The target is a DUF2493 domain-containing protein from Pelotomaculum sp.

Target sequence: MIVIICGDRNWTDEDTIDEYIKTLPPNSTIIHGNYRGVDKKAAKLGTLRGHRVIPMDAEWSKYRRGAGPIRNRRMLEEGQPDLVVAFHDDLSRSKGTADMLGQAEARGIPTEVRRSKQY

Starting nanobody, numbered sequentially: QLQLVESGGGLVQAGGSLRLSCTASGFASLMGWFRQGPGKEREFVASIAYHGGTTYYADSVKGRFTISRDNAKNTLYLQMNSLKSEDTAVYYCAAARPSYVSNVSSESGFNYWGKGTRVTVSS

Predicted starting complex, target first:
């Protein structure tokens, strides 16, 4: 299974990420944007559980403000994921996570949003 | 913007069956059915996720109604069996973009809505 994981750059709830990663079939692939919070935590947890982890950094020096959306497009085009999973309590506060989900939906790629254990 | 169009509503005798359809103008990760009976608030009926095909049902319809989807046609179905007069309602197709895992059965988890199709169950 190929999944993109994205979300809140200030996310602290590792347990919700691990609860999701536990459901992945063996030999799954986790693609992420290599940012702080959800991305780095998912990379750590995915590696500990024996999954393939693929970081895709944004090219800030090359594209500046457009680097995030361009990287998100690359993750979809090159990754060809089965699913995009976001960890975020309030998508209205994150242009990057909202952009990732919007691009996936426009391509007919399923999306899921998971909230922290605090409500 | 995602558009949803219901069809298949009509008049049916109690104990009968009816199948509703909803055609979507594009893909949605979560789709579902809600209904509003005369003088009542809109209530959840059933929903289905794309991933894994997981289904959720209101207790009042479990065992009688079956939700399904044809992803190739972007079409959602509701098979309604053993219909009762209390099933009389306007049935609304709904979709979520994005899909919140915690909100698969609540109205607030769906942000796209059809105009509805009327189902009348006569005794």
């Amino acid at each position: 299974m190929i999944v993109i994981i994205c979300g809140d750059r200030n996310w602290t709830d590792e347990d919700t990420i691990d609860e999701y990663i536990k459901t992945l079939p063996p030999n799954s692939t986790i693609i992420h944007g290599n940012y702080r919070g959800v991305d780095k935590k998912a990379a750590k947890l995915g590696t500990l559980r024996g999954h393939r982890v693929i970081p895709m950094d944004a090219e800030w020096s090359k594209y500046r403000r457009g680097a995030g959306p361009i990287r998100n497009r690359r993750m979809l085009e090159e990754g060809q994921p089965d699913l995009v999973v976001a960890f975020h309590d309030d998508l209205s506060r994150s242009k990057g996570t909202a952009d990732m989900l919007g691009q996936a939906e426009a391509r007919g790629i399923p999306t899921e949003v998971r909230r922290s254990k605090q409500y | 913007q995602l558009q949803l169009v219901e069809s298949g509503g009509g008049l049916v005798q109690a104990g009968g069956s009816l199948r509703l359809s909803c055609t979507a103008s594009g893909f949605a990760s979560l789709m579902g059915w809600f209904r509003q009976g005369p003088g009542k608030e809109r209530e959840f009926v059933a929903s289905i996720a794309y991933h894994g095909g997981t289904t959720y049902y209101a207790d009042s319809v479990k065992g009688r109604f079956t939700i399904s989807r044809d992803n190739a046609k972007n079409t959602l179905y509701l098979q309604m069996n053993s219909l009762k007069s209390e099933d009389t309602a306007v049935y609304y197709c709904a979709a979520a973009r994005p899909s919140y895992v915690s909100n698969v059965s609540s109205e607030s988890g769906f942000n796209y809505w059809g105009k509805g199709t009327r189902v009348t169950v006569s005794s």

All structures and effects here are computed, not measured, with each effect coming from a comparison of predicted interfaces.

## Round 1

In the starting baseline, binder Tyr100 lies against target Leu91, Val113 and Arg115, while binder Val101 touches target Glu112 and Arg114 and shares a backbone hydrogen bond with Val113. What does Y100R + V101I do?

Prediction: The pair is expected to hurt. No reliable binding pose emerges, and this round cannot separate the two substitutions.

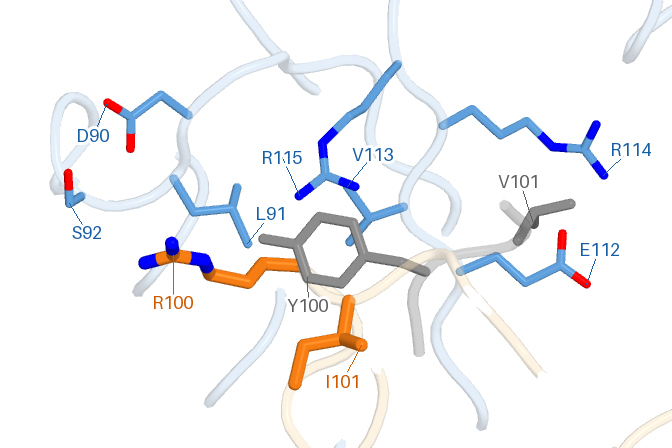
Y100R + V101I overlaid on the baseline pose, with old side chains gray, new ones orange, and target residues including Leu91, Val113 and Arg115 blue. Here and below, any dashes link polar atoms that lie close in one sampled model; the discussion ignores those that don't recur across predictions.

## Round 2

Binder Ala28 has no steady target contact, and binder Ser29 hydrogen-bonds to the backbone of target Thr111. How does A28N + S29N fare?

Prediction: The modelled interface deteriorates. The nanobody's placement becomes uncertain, so contacts cannot show which asparagine is responsible.

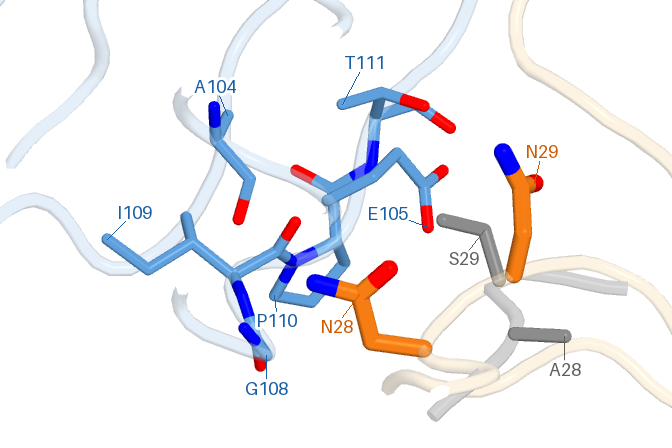
A28N + S29N overlaid on the baseline pose near target Glu105, Pro110 and Thr111.

## Round 3

What if Y100Q alone replaces the binder ring that meets target Leu91, Val113 and Arg115?

Prediction: Predicted affinity is lower, and no dependable pose remains. Glutamine probably cannot reproduce the ring's broad packing surface.

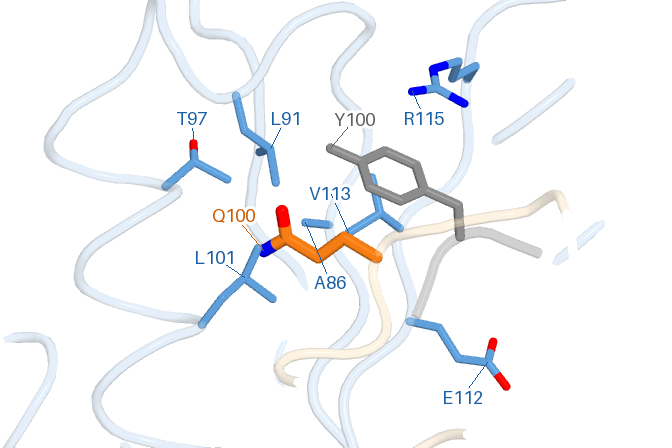
Y100Q overlaid on the baseline pose near target Leu91, Val113 and Arg115.

## Round 4

Binder Val101 rests against target Glu112 and Arg114. Does the extra carbon of V101I matter?

Prediction: It is predicted to diminish binding, leaving the pose unresolved. Space may be tight beside the backbone bond to target Val113.

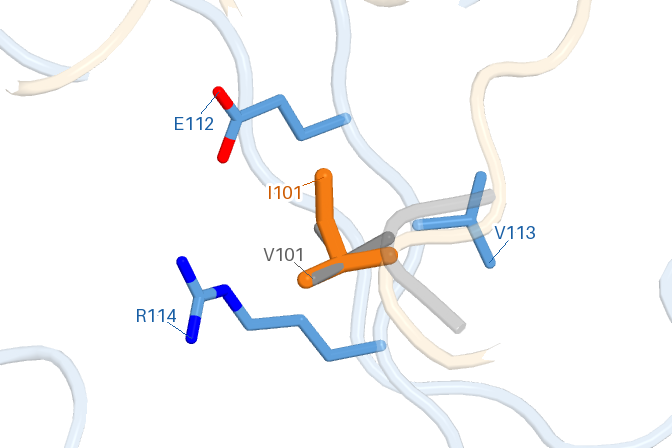
V101I beside target Glu112, Val113 and Arg114.

## Round 5

Binder Pro98 contacts target Leu91 and Val113. What follows from P98M?

Prediction: The substitution is expected to hurt, and the complex cannot be placed reliably. Proline's rigid ring may hold the binder loop in a useful shape.

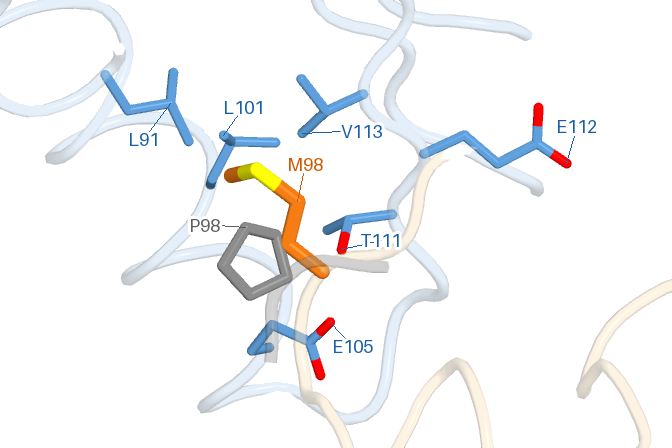
P98M overlaid on the baseline pose near target Leu91, Leu101 and Val113.

## Round 6

Y100L puts an aliphatic side chain where binder Tyr100 meets target Leu91, Val113 and Arg115. What is the effect?

Prediction: The modelled interface deteriorates, with no clear pose. Hydrophobicity alone seems insufficient here.

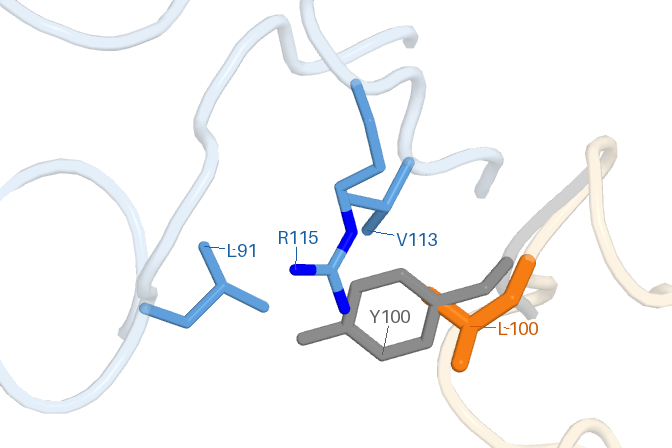
Y100L with target Leu91, Val113 and Arg115.

## Round 7

Binder Ser29 bonds to the backbone of target Thr111, and binder Ser99 pairs backbone to backbone with target Val113. What does S29N + S99F do?

Prediction: The pair is predicted to boost binding and joins the baseline. Both hydrogen bonds persist, and Phe99 adds packing against target Glu112. That added surface may contribute, though this round isolates neither substitution.

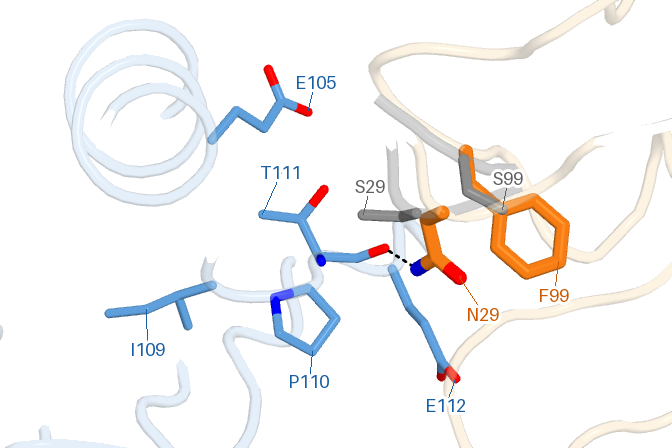
S29N + S99F near target Pro110, Thr111 and Glu112.

## Round 8

Binder Phe27 covers target Gly108, Ile109 and Pro110. How does F27N compare?

Prediction: Predicted affinity is lower, and the binding geometry becomes uncertain. A small polar amide is probably a poor match for this largely nonpolar target loop.

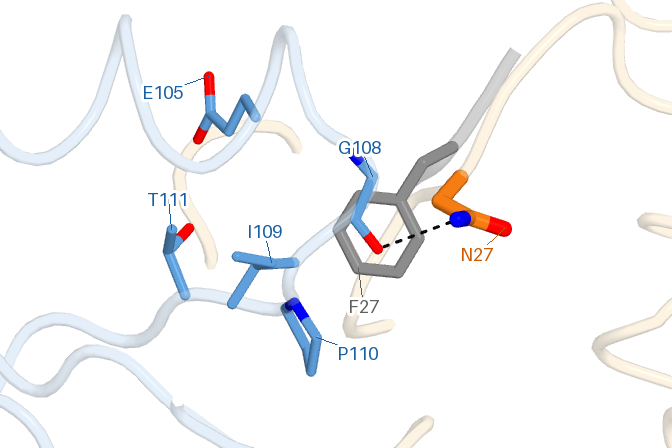
F27N beside target Gly108, Ile109 and Pro110.

## Round 9

Y100I places a branched side chain where binder Tyr100 touches target Leu91, Val113 and Arg115. What happens?

Prediction: It is expected to hurt, and yields no trustworthy pose. Together with glutamine and leucine, isoleucine suggests a need for tyrosine's flat ring, its hydroxyl, or both.

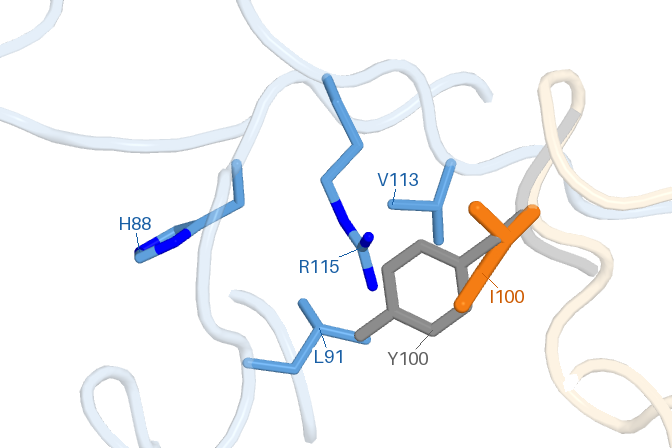
Y100I with target His88, Leu91, Val113 and Arg115.

## Round 10

Binder Tyr50 leans on target Pro110. What comes of trading its ring for a positive charge with Y50R?

Prediction: The modelled interface improves greatly, making this the baseline. Arg50 still touches Pro110. Binder Asn29 gains contact with target Pro110 and another hydrogen bond to Thr111, while binder Phe27 leaves Pro110. Binder Tyr100 loses its packing with target Leu91 but bonds to the backbone of Asp89. The benefit may come from this wider resettling, since arginine's own contact does not explain it.

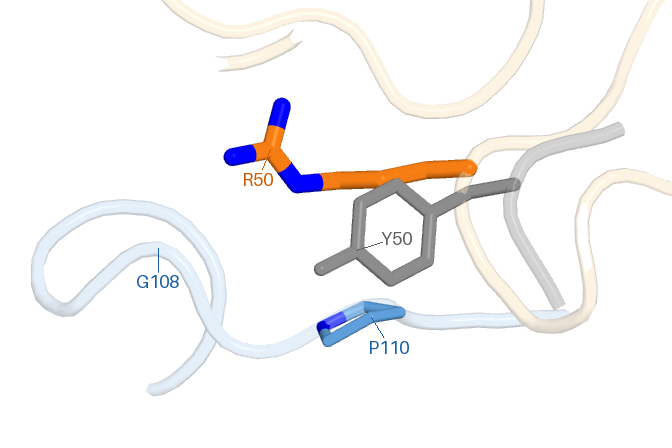
Y50R beside target Gly108 and Pro110.

## Round 11

Binder Ser102 hydrogen-bonds to target Arg115. What does S102D change?

Prediction: Predicted affinity is higher, and Asp102 is carried forward. It forms a salt bridge with Arg115, and this charge pairing probably outweighs the loss of binder Tyr100's bond to target Asp89.

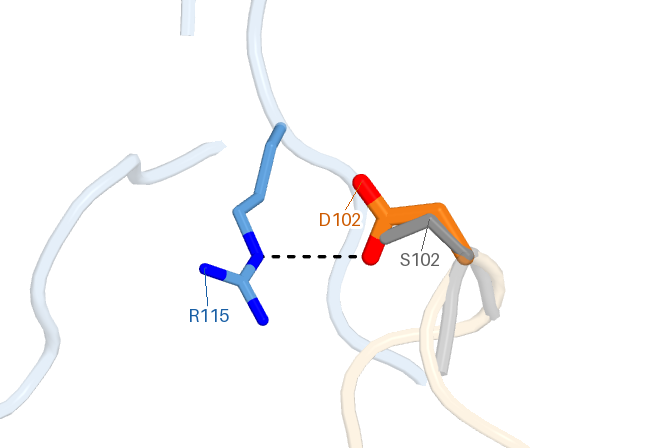
S102D with target Arg115.

## Round 12

Binder Asn103 only grazes target Arg115. How does N103E fare?

Prediction: Predicted affinity is essentially unchanged, so the baseline keeps Asn103. Glu103 does form a salt bridge with Arg115, but it may add little when binder Asp102 already pairs with that charge.

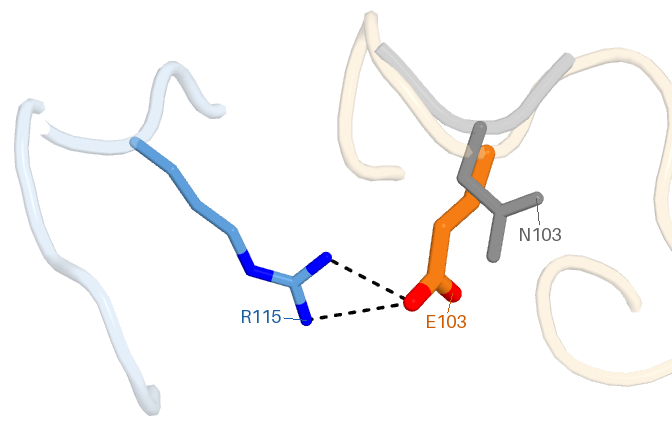
N103E with target Arg115.

## Round 13

Binder Phe99 lies against target Glu112 and pairs with the backbone of Val113. What if F99S restores serine?

Prediction: The reversal is predicted to diminish binding. Ser99 keeps the backbone pairing and bonds to target Thr111's backbone, but loses Glu112. Binder Arg97 picks up target Glu105, while binder Asn29 leaves target Pro110 and binder Tyr100 loses a bond to target Leu91's backbone. This single change suggests that the ring contributes in its own right.

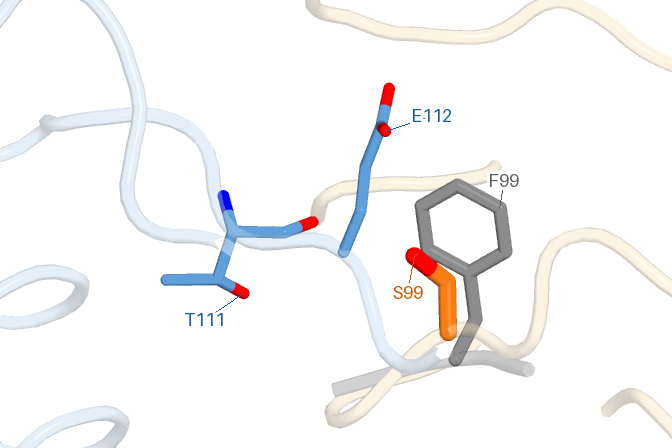
F99S beside target Thr111 and Glu112.

## Round 14

Binder Phe27 now touches target Glu105, Gly108 and Ile109, and binder Val101 still meets target Glu112, Val113 and Arg114. What does F27Y + V101A do?

Prediction: The modelled interface deteriorates sharply, and no convincing pose is found. The added hydroxyl, the lost valine packing, or both could be responsible.

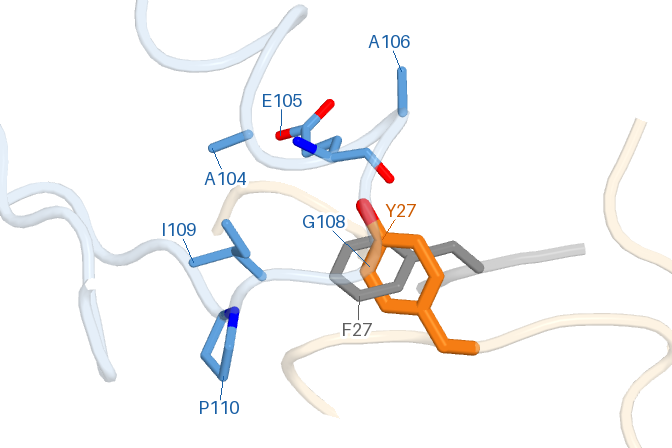
F27Y near target Glu105, Gly108 and Ile109.

## Round 15

Binder Phe99 contacts target Glu112 through its side chain and Val113 through its backbone. How does F99L compare?

Prediction: Predicted affinity is much lower. Leu99 retains only the backbone bond. Binder Pro98 shifts from target Leu91 to Val113, and binder His51 reaches target Met1. Binder Asn29 loses target Pro110, and binder Tyr100 its bond to target Leu91. A flat ring seems to seat the loop better, though the contacts do not explain why leucine costs more than serine.

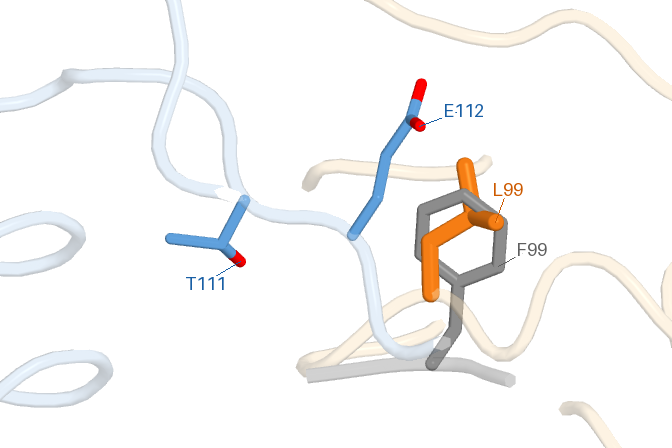
F99L beside target Thr111 and Glu112.

## Round 16

Binder His51 touches target Leu83 and Pro110. Binder Tyr100 bonds to target Leu91's backbone and rests against Val113 and Arg115. What follows from H51R + Y100E?

Prediction: The pair is expected to hurt badly, and the pose is left undetermined. Losing tyrosine is a plausible cause given earlier rounds, but the share due to Arg51 is unknown.

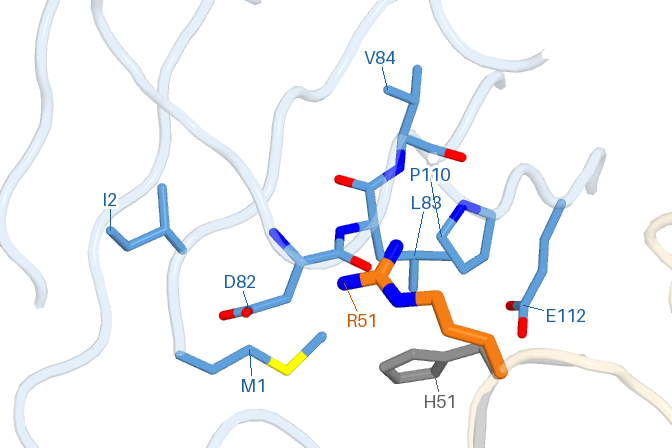
H51R overlaid on the baseline pose near target Met1, Leu83 and Pro110.

## Round 17

Binder Pro98 sits against target Leu91. What is the effect of P98Y?

Prediction: It is predicted to diminish binding. Tyr98 trades Leu91 for target Leu101 and Glu105, hydrogen-bonding to the latter, and binder His51 gains target Met1. These contacts apparently cannot make up for proline's shape or its fit against Leu91.

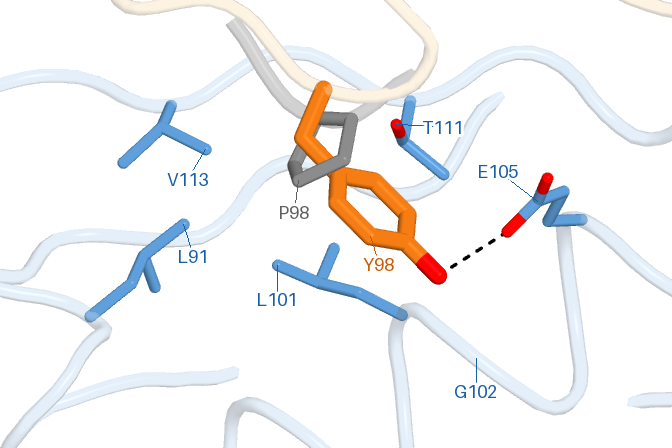
P98Y with target Leu91, Leu101 and Glu105.

## Round 18

Binder Asn29 touches target Pro110 and Thr111, and hydrogen-bonds to Glu105 and to both the side chain and backbone of Thr111. What does lengthening it with N29Q do?

Prediction: The modelled interface deteriorates. Gln29 keeps the Pro110 and Thr111 contacts but exchanges the Glu105 bond for one to target Ile109's backbone, and binder Tyr100 loses its bond to target Leu91. The extra carbon probably positions the amide less well.

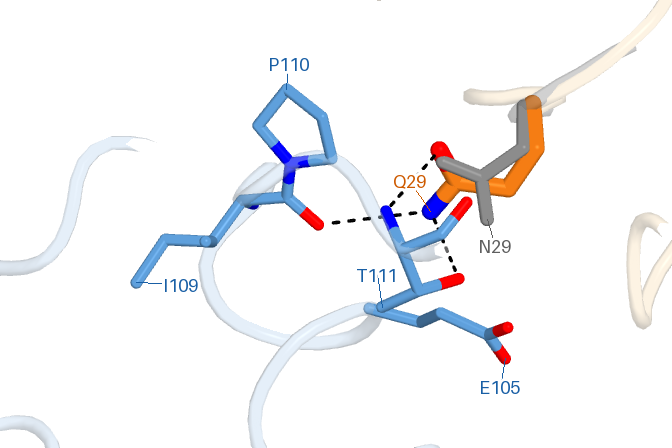
N29Q with target Glu105, Ile109, Pro110 and Thr111.

## What the target wants

The best design in the series carries S29N + Y50R + S99F + S102D. Its interface is confidently modelled, and its predicted affinity is far higher than that of the start.

Final sequence: QLQLVESGGGLVQAGGSLRLSCTASGFANLMGWFRQGPGKEREFVASIARHGGTTYYADSVKGRFTISRDNAKNTLYLQMNSLKSEDTAVYYCAAARPFYVDNVSSESGFNYWGKGTRVTVSS

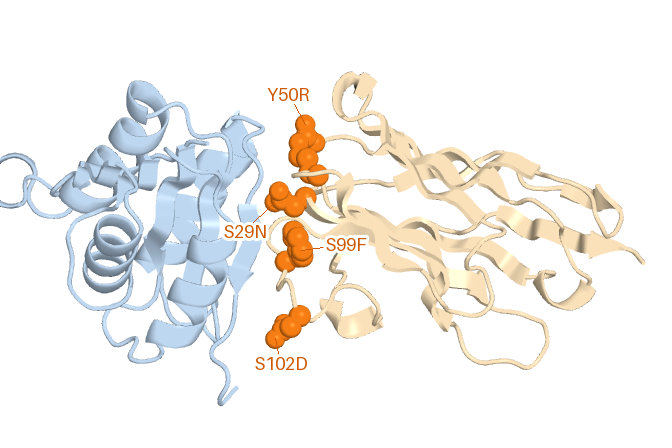
The whole final complex, with the target pale blue, the binder pale orange, and side chains that differ from the start as orange spheres.

The predictions favor a binder loop that pairs with the target strand at Val113 through the backbones of binder residues 99 and 101. Along this loop they prefer rigid Pro98, aromatic Phe99 and Tyr100, compact Val101, and acidic Asp102 facing target Arg115. Around the target stretch from Glu105 to Thr111, they favor a nonpolar ring at binder position 27, asparagine's short amide at 29, and arginine over tyrosine at 50. Binder His51 also lines the interface, though it is never varied alone.

The predictions argue against replacing the rings at binder positions 27, 99 and 100, enlarging Pro98 or Val101, and lengthening Asn29. A second acid near target Arg115 brings no clear modelled gain, so an added contact is not by itself a sign of a better design.